# A helical minibinder against a DinB family protein

The starting design is a 74-residue minibinder with three helices, modeled against a DinB family protein from Bacteroidota.

Target sequence: MKDTVNKLKQLLNSGKKYISNSSESDLSLKPAPEKWSKKEILGHLIDSAINNLQRFTEIQFEDKPYPIRKYNQDELVKANDYQNAEITELLNFWLALNQRIVSVMNQQTEETLNYKIDFGKGEISDLRFLMTDYVDHLEHHLKQIF

Starting design: GYSEAGERLIDLLTELIASMRASTSPIISDLEFTLDKFAEQRHRQDVAAGKVSEREQERIRALLAEARALVEAQ

Co-folded model of the target and the binder:
């Protein structure tokens, strides 16, 4: 877990720096009507953090294999209206959520990292995979912002 | 034909690729992103355990490459 936590911290610092140094017009620009702005991509990362923090904490006390909770990412971005949100609010919320995720990741043991997760149709993985995947997914979208 | 392990992974990847190609969403689905990573990890485990033939490995590598290209394009 140390490498995963360190990677997350580095990505958070890079994202904070980039967004803090970006103009509102740049962050709000939609590349095409059907594509997300950088603000909407950040909003998606907020939704990812909310849902994954819930997953990482629920698995500690729910039955295993833990059935993965799904969420509608397109509808959540619309319902939150991230395009029109204030960037400093979004940035601070994203950082705060990920600070909690870092703390939860640091609490894990080899036993808890082996908690089994059911992705459906017999696709079984574990908490270690899900936490690593969370950081890889965050990295993927930060590359789209930069 | 293919082993049970190989067939499961080919089916997973074929369905995943079809889902990504059919999607009208502005961004990759979290589940699709996760399943691409999962399929790659499962394949490495299956190869290490000797569960898949060289012919199956060639087919699955091609599907993994196609899936990854779709992930990176979204």
């Amino acid at each position: 877990m140390k490498d995963t936590v360190n990677k997350l911290k580095q990505l958070l610092n890079s994202g904070k720096k980039y967004i803090s140094n970006s103009s509102e017009s740049d962050l709000s620009l939609k590349p095409a009507p059907e594509k997300w702005s950088k603000k909407e991509i950040l909003g998606h990362l907020i939704d990812s953090a909310i849902n994954n923090l819930q997953r990482f904490t629920e698995i500690q006390f729910e039955d295993k294999p833990y059935p993965i909770r799904k969420y509608n990412q397109d509808e959540l971005v619309k319902a939150n209206d991230y395009q029109n949100a204030e960037i400093t609010e979004l940035l601070n919320f994203w950082l705060a959520l990920n600070q909690r995720i870092v703390s939860v990741m640091n609490q894990q043991t080899e036993e808890t990292l082996n908690y089994k997760i059911d992705f459906g149709k017999g696709e079984i993985s574990d908490l270690r995979f899900l936490m690593t995947d969370y950081v890889d997914h965050l990295e993927h979208h930060l590359k789209q912002i930069f | 034909g293919y082993s049970e392990a190989g067939e499961r992974l080919i089916d997973l990847l074929t369905e995943l690729i079809a889902s990504m190609r059919a999607s009208t969403s502005p961004i990759i689905s979290d589940l699709e992103f996760t399943l691409d990573k999962f399929a790659e990890q499962r394949h490495r485990q299956d190869v290490a355990a000797g569960k898949v033939s060289e012919r199956e490995q060639e087919r699955i590598r091609a599907l993994l490459a196609e899936a990854r290209a779709l992930v990176e394009a979204q």

The binder's second helix makes most of the contact. Its Asp30 hydrogen-bonds to target His44, Tyr71 and His137, while its Phe33, Thr34, Lys37 and Phe38 lie along a surface that includes target Phe129, Asp133, Asp136 and His140. The preceding loop rests on target Trp36, and the first helix reaches target Lys121. All structures and binding effects here are computed estimates, with no experimental test behind them.

## The loop and the periphery

The first candidate, I27A, is predicted to bind better and becomes the running best. Binder Ile27 packs against target Trp36 and His141. Alanine keeps only the Trp36 contact, but its backbone hydrogen-bonds to target Gln73, and binder Pro26 settles against target Asp74. Removing a branched side chain may let the loop sit differently.

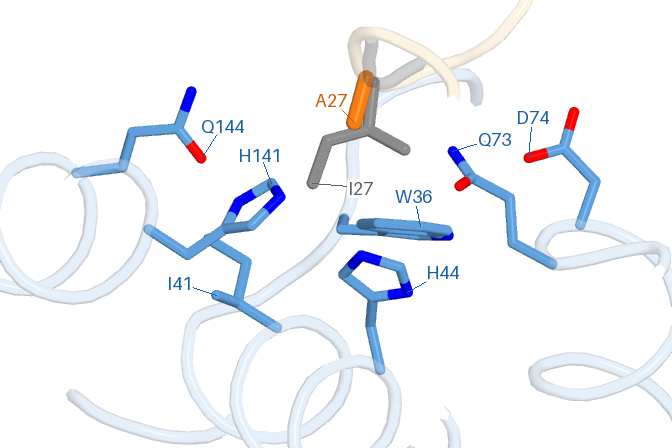
I27A near target Trp36, Gln73 and His141, with the old side chain in gray, the new one in orange and target residues in blue. Throughout, dashed lines are the polar contacts of just the one model drawn; a bond that most other predictions lack is treated as absent in the text.

V71N, in the binder's third helix, ranks lower and is dropped. Both side chains only graze target His140, so direct contact explains little. Asparagine is a poor helix former and may unsettle the binder itself.

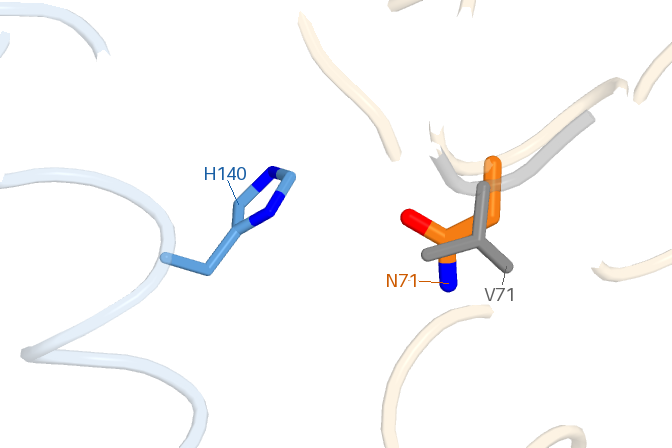
V71N beside target His140.

Pairing R8Y with T34Y is predicted to be severely damaging, and neither is kept. In the running best, Arg8 on the first helix bonds to target Glu123 and the Gly122 backbone, while Thr34 fits against target Phe119, Phe129 and Asp133. The candidate cannot be placed reliably on the target. Lost charge or crowding could be responsible, but the cause remains uncertain.

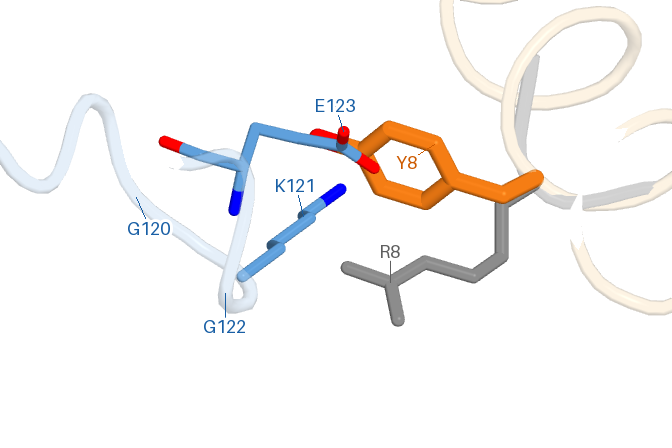
R8Y, laid onto the earlier design's pose, near target Lys121, Gly122 and Glu123.

## Along the second helix

L31E with K37R is predicted to be advantageous, and both carry forward. Binder Leu31 merely packs against target Lys70, whereas glutamate forms a salt bridge with it. At binder position 37, arginine keeps lysine's packing on target Phe129 and extends the salt bridge from Asp136 to Asp133 as well. Both suit the local charge, though their shares cannot be separated. The new Ala27 backbone bond disappears.

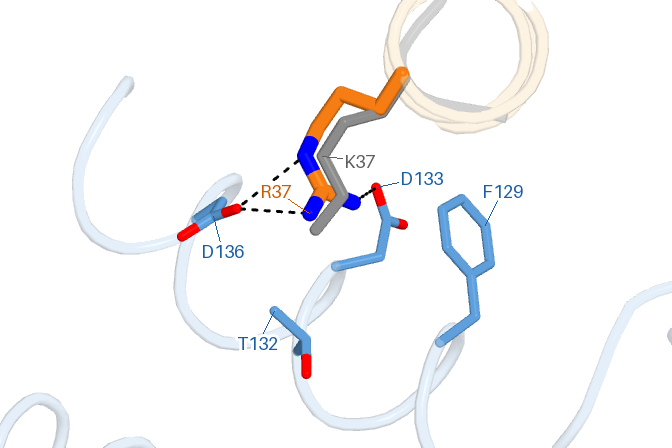
K37R among target Phe129, Asp133 and Asp136.

A candidate carrying F33Q and R37N is expected to be a weaker binder and is set aside. Binder Phe33 spans target Asp133, Asp136, His137 and His140, but glutamine reaches only His140. Asn37 hydrogen-bonds to target Asp133 yet cannot replace arginine's salt bridges. Either loss could matter.

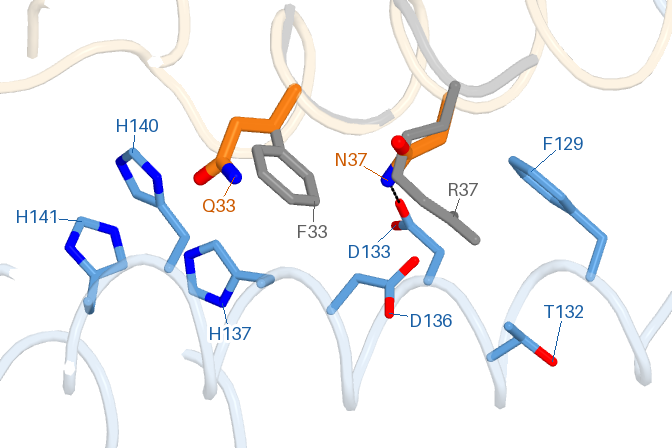
F33Q and R37N facing target Phe129, Asp133, Asp136, His137 and His140.

E15D plus F33L also ranks below the running best. On the first helix, the shorter Asp15 loses the salt bridge to target Lys121. Binder Leu33 retains only target His140, suggesting that a hydrophobic side chain may not cover this patch without a flat ring.

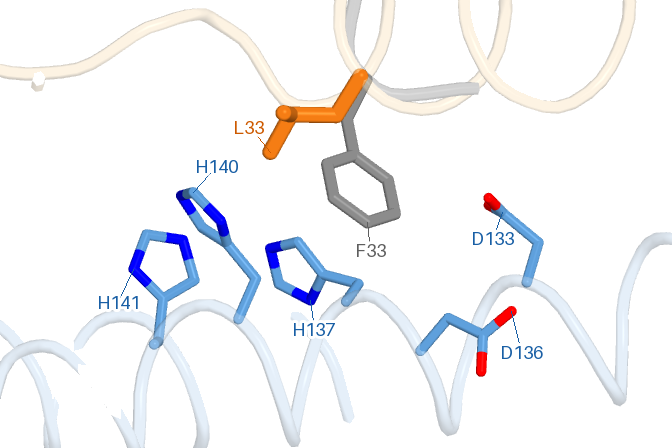
F33L near target Asp133, Asp136, His137 and His140.

E31D is predicted to be harmless, with no clear gain, so binder Glu31 stays. Aspartate also pairs with target Lys70, whose flexible side chain can probably accommodate either length.

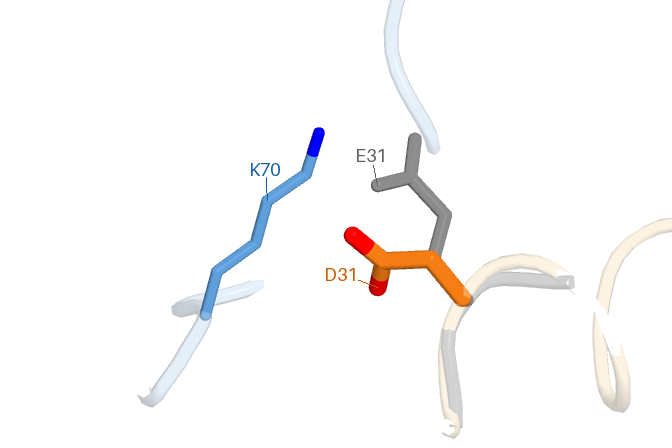
E31D opposite target Lys70.

D30E together with F38Y is predicted to bind better, giving a new running best. Binder Glu30 gives up aspartate's hydrogen bonds to target His44 and His137 but keeps the one to Tyr71. Its extra reach adds hydrogen bonds to target Ser48 and Asn52 and a salt bridge to Arg55. Binder Tyr38 retains most of phenylalanine's packing, and its hydroxyl can now bond to target Glu123. Either replacement, or both, may supply the gain.

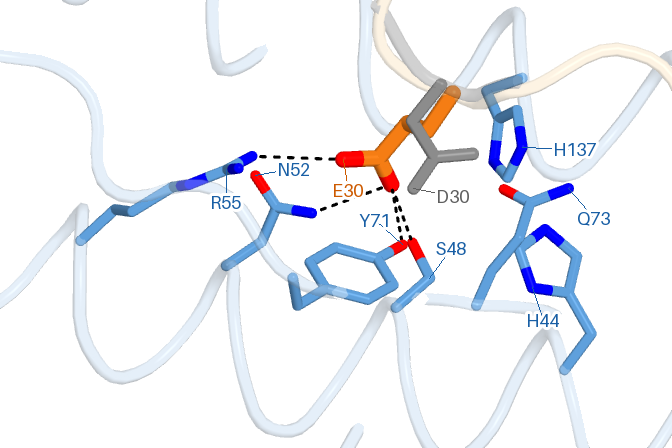
D30E among target His44, Ser48, Asn52, Arg55, Tyr71 and His137.

## The polar pocket and neighboring surfaces

Combining A27S and E30Q leaves the ranking about level, and the running best stands. Binder Ser27 still touches target Trp36 and regains the backbone bond to Gln73. Gln30 loses the salt bridge to target Arg55 but preserves the hydrogen bonds to Ser48, Asn52 and Tyr71, hinting that these matter more than charge.

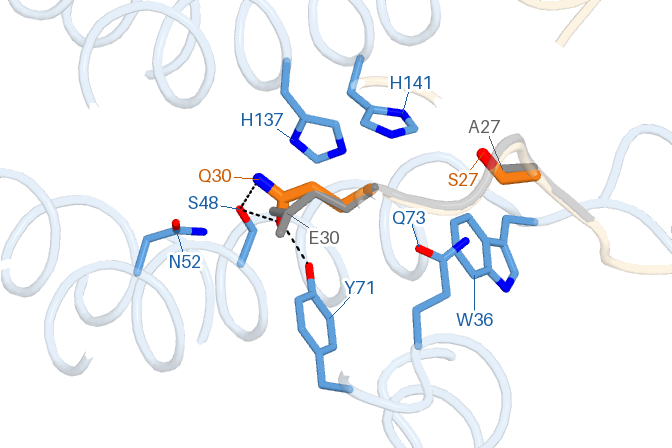
E30Q and A27S with target Trp36, Ser48, Asn52, Tyr71 and Gln73.

E30V with F33Q is predicted to be harmful and is discarded. Binder Val30 still packs on target Tyr71 and His137, but its side chain cannot hydrogen-bond. Gln33 trades the ring's broad packing for a hydrogen bond to target His141, and binder Arg37 loses its salt bridge to Asp136.

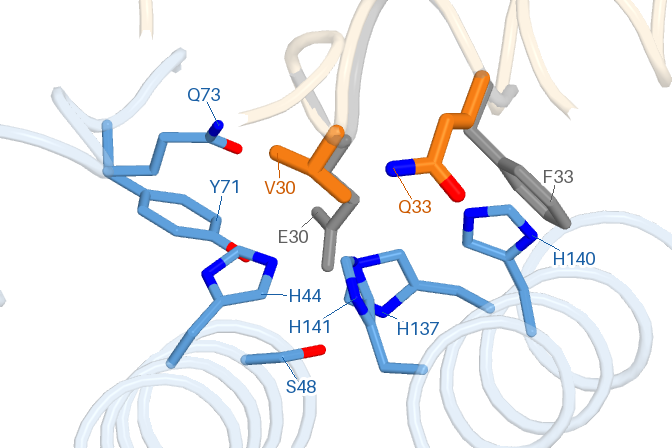
E30V and F33Q near target Ser48, Tyr71, His137, His140 and His141.

Q41M, farther along the second helix, is predicted to be tolerated but brings no advantage and is not adopted. Both side chains lean on target Phe129, and the more hydrophobic methionine finds no new partner.

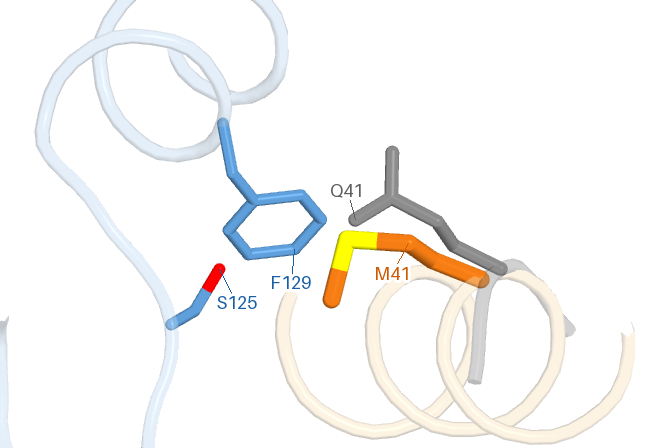
Q41M beside target Ser125 and Phe129.

The candidate with F33Y and R37K ranks about even with the running best, which stays. Binder Tyr33 preserves the ring's packing and adds a hydrogen bond to the backbone of target Asp136. Lys37 matches arginine, which in this background pairs only with Asp136. The aromatic ring and positive charge both survive, plausibly explaining the tie.

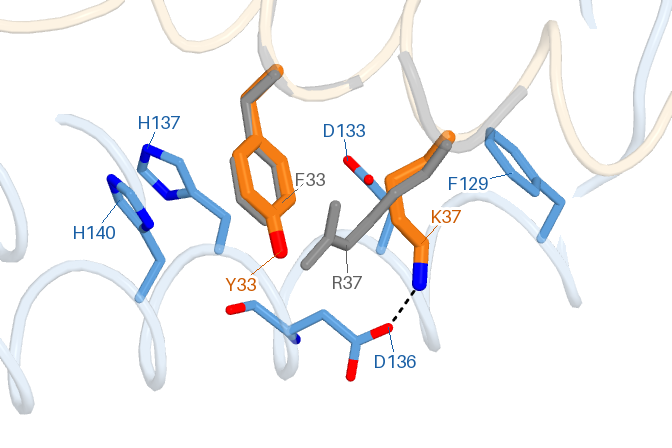
F33Y and R37K against target Phe129, Asp133, Asp136, His137 and His140.

S25E combined with F33S is expected to be a much weaker binder and is rejected. In the binder's loop, Ser25 hydrogen-bonds to target Asp74, whereas glutamate brings a like charge close to it. Ser33 makes no lasting contact, and binder Glu30 loses its bonds to target Ser48 and Asn52. Repulsion and lost packing may compound each other.

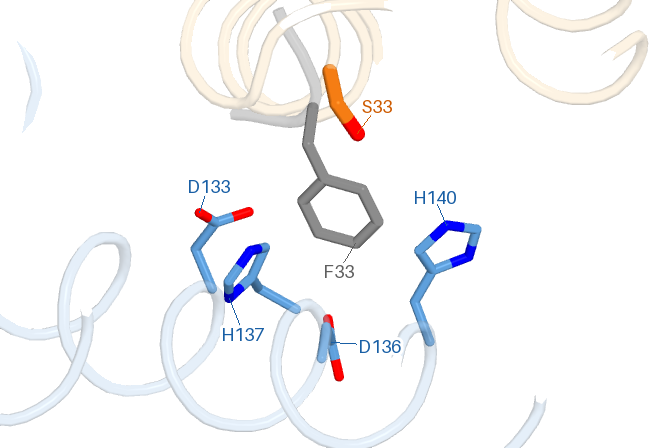
F33S facing target Asp133, Asp136, His137 and His140.

With E30R alone, the design is predicted to bind worse, so binder Glu30 remains. Arginine finds target Asp133 and His137 but abandons Ser48, Asn52, Arg55 and Tyr71. A long, positive side chain appears poorly matched to this pocket, even with a salt bridge of its own.

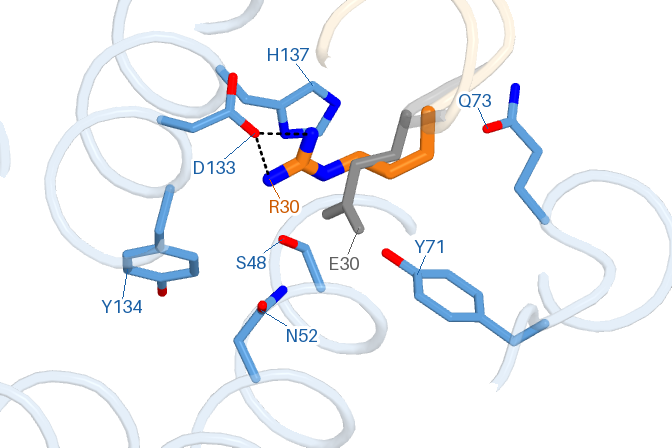
E30R among target Ser48, Asn52, Tyr71, Asp133 and His137.

## The flanks of the interface

A27F makes little difference to the ranking and is not retained. The binder's new ring extends beyond target Trp36 to Ile41, His141 and Gln144, while binder Glu30 loses Arg55 and sits near the like-charged target Asp133. These effects may cancel. Since phenylalanine fits, size alone cannot explain alanine's earlier advantage over isoleucine.

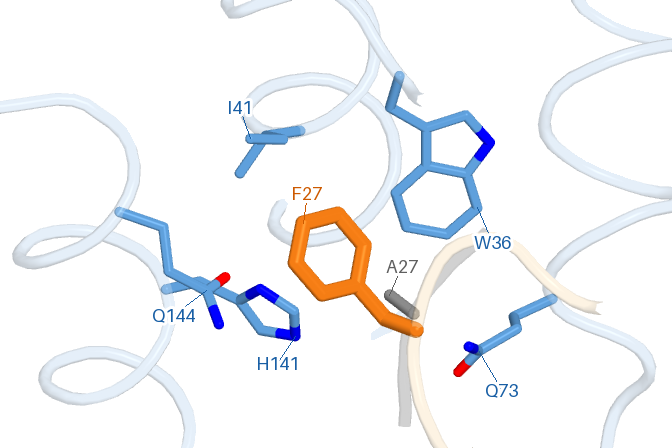
A27F near target Trp36, Ile41, His141 and Gln144.

Y38W with Q74Y ranks lower, leaving the running best unchanged. Binder Trp38 reaches target Phe119 and the Ile124 backbone, but gives up tyrosine's hydrogen bond to Glu123 and packing on Ser125. Binder Glu30 again loses target Arg55. The binder's terminal residue 74 makes scant contact in either form, which points tentatively to the tryptophan.

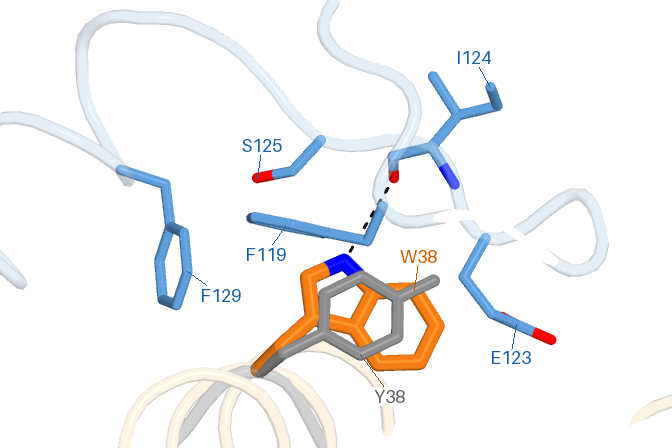
Y38W beside target Phe119, Glu123, Ile124, Ser125 and Phe129.

## The resulting complex

The best design overall carries I27A, D30E, L31E, K37R and F38Y. It ranks far above the start, with a confidently predicted interface.

Final design: GYSEAGERLIDLLTELIASMRASTSPAISEEEFTLDRYAEQRHRQDVAAGKVSEREQERIRALLAEARALVEAQ

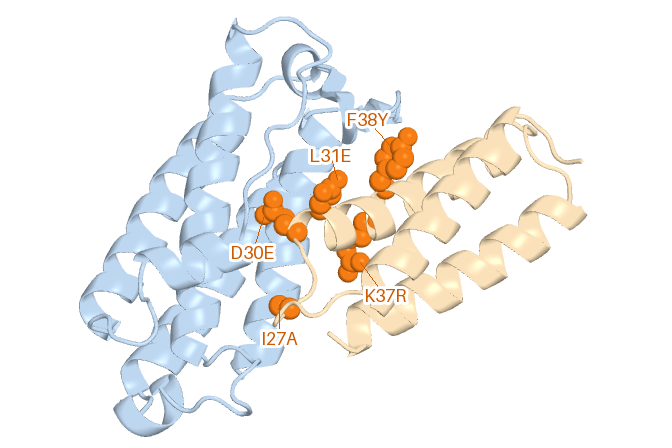
The final complex, with the target in pale blue, the binder in pale orange and side chains that differ from the start as orange spheres.

## What the target asks of a binder

The predictions favor an interface carried by the binder's second helix. Position 30 suits glutamate, or apparently glutamine, reaching target Ser48, Asn52 and Tyr71. Position 33 suits phenylalanine or tyrosine across target Asp133, Asp136, His137 and His140, although it is never varied alone. The models also favor an acid at binder position 31 for target Lys70, a basic residue at 37 for Asp136, and tyrosine at 38 for Glu123 and Phe129. Binder positions 27 and 41 are more permissive, though alanine outranks isoleucine at 27.

The predictions argue against arginine at binder position 30 and asparagine at 71. Evidence from paired replacements also cautions against valine at 30, a nonaromatic residue at 33, asparagine at 37, tryptophan at 38 and an acid at 25 facing target Asp74. Binder Arg8, Glu15 and Thr34 are prudent to keep, though their individual contributions remain unresolved.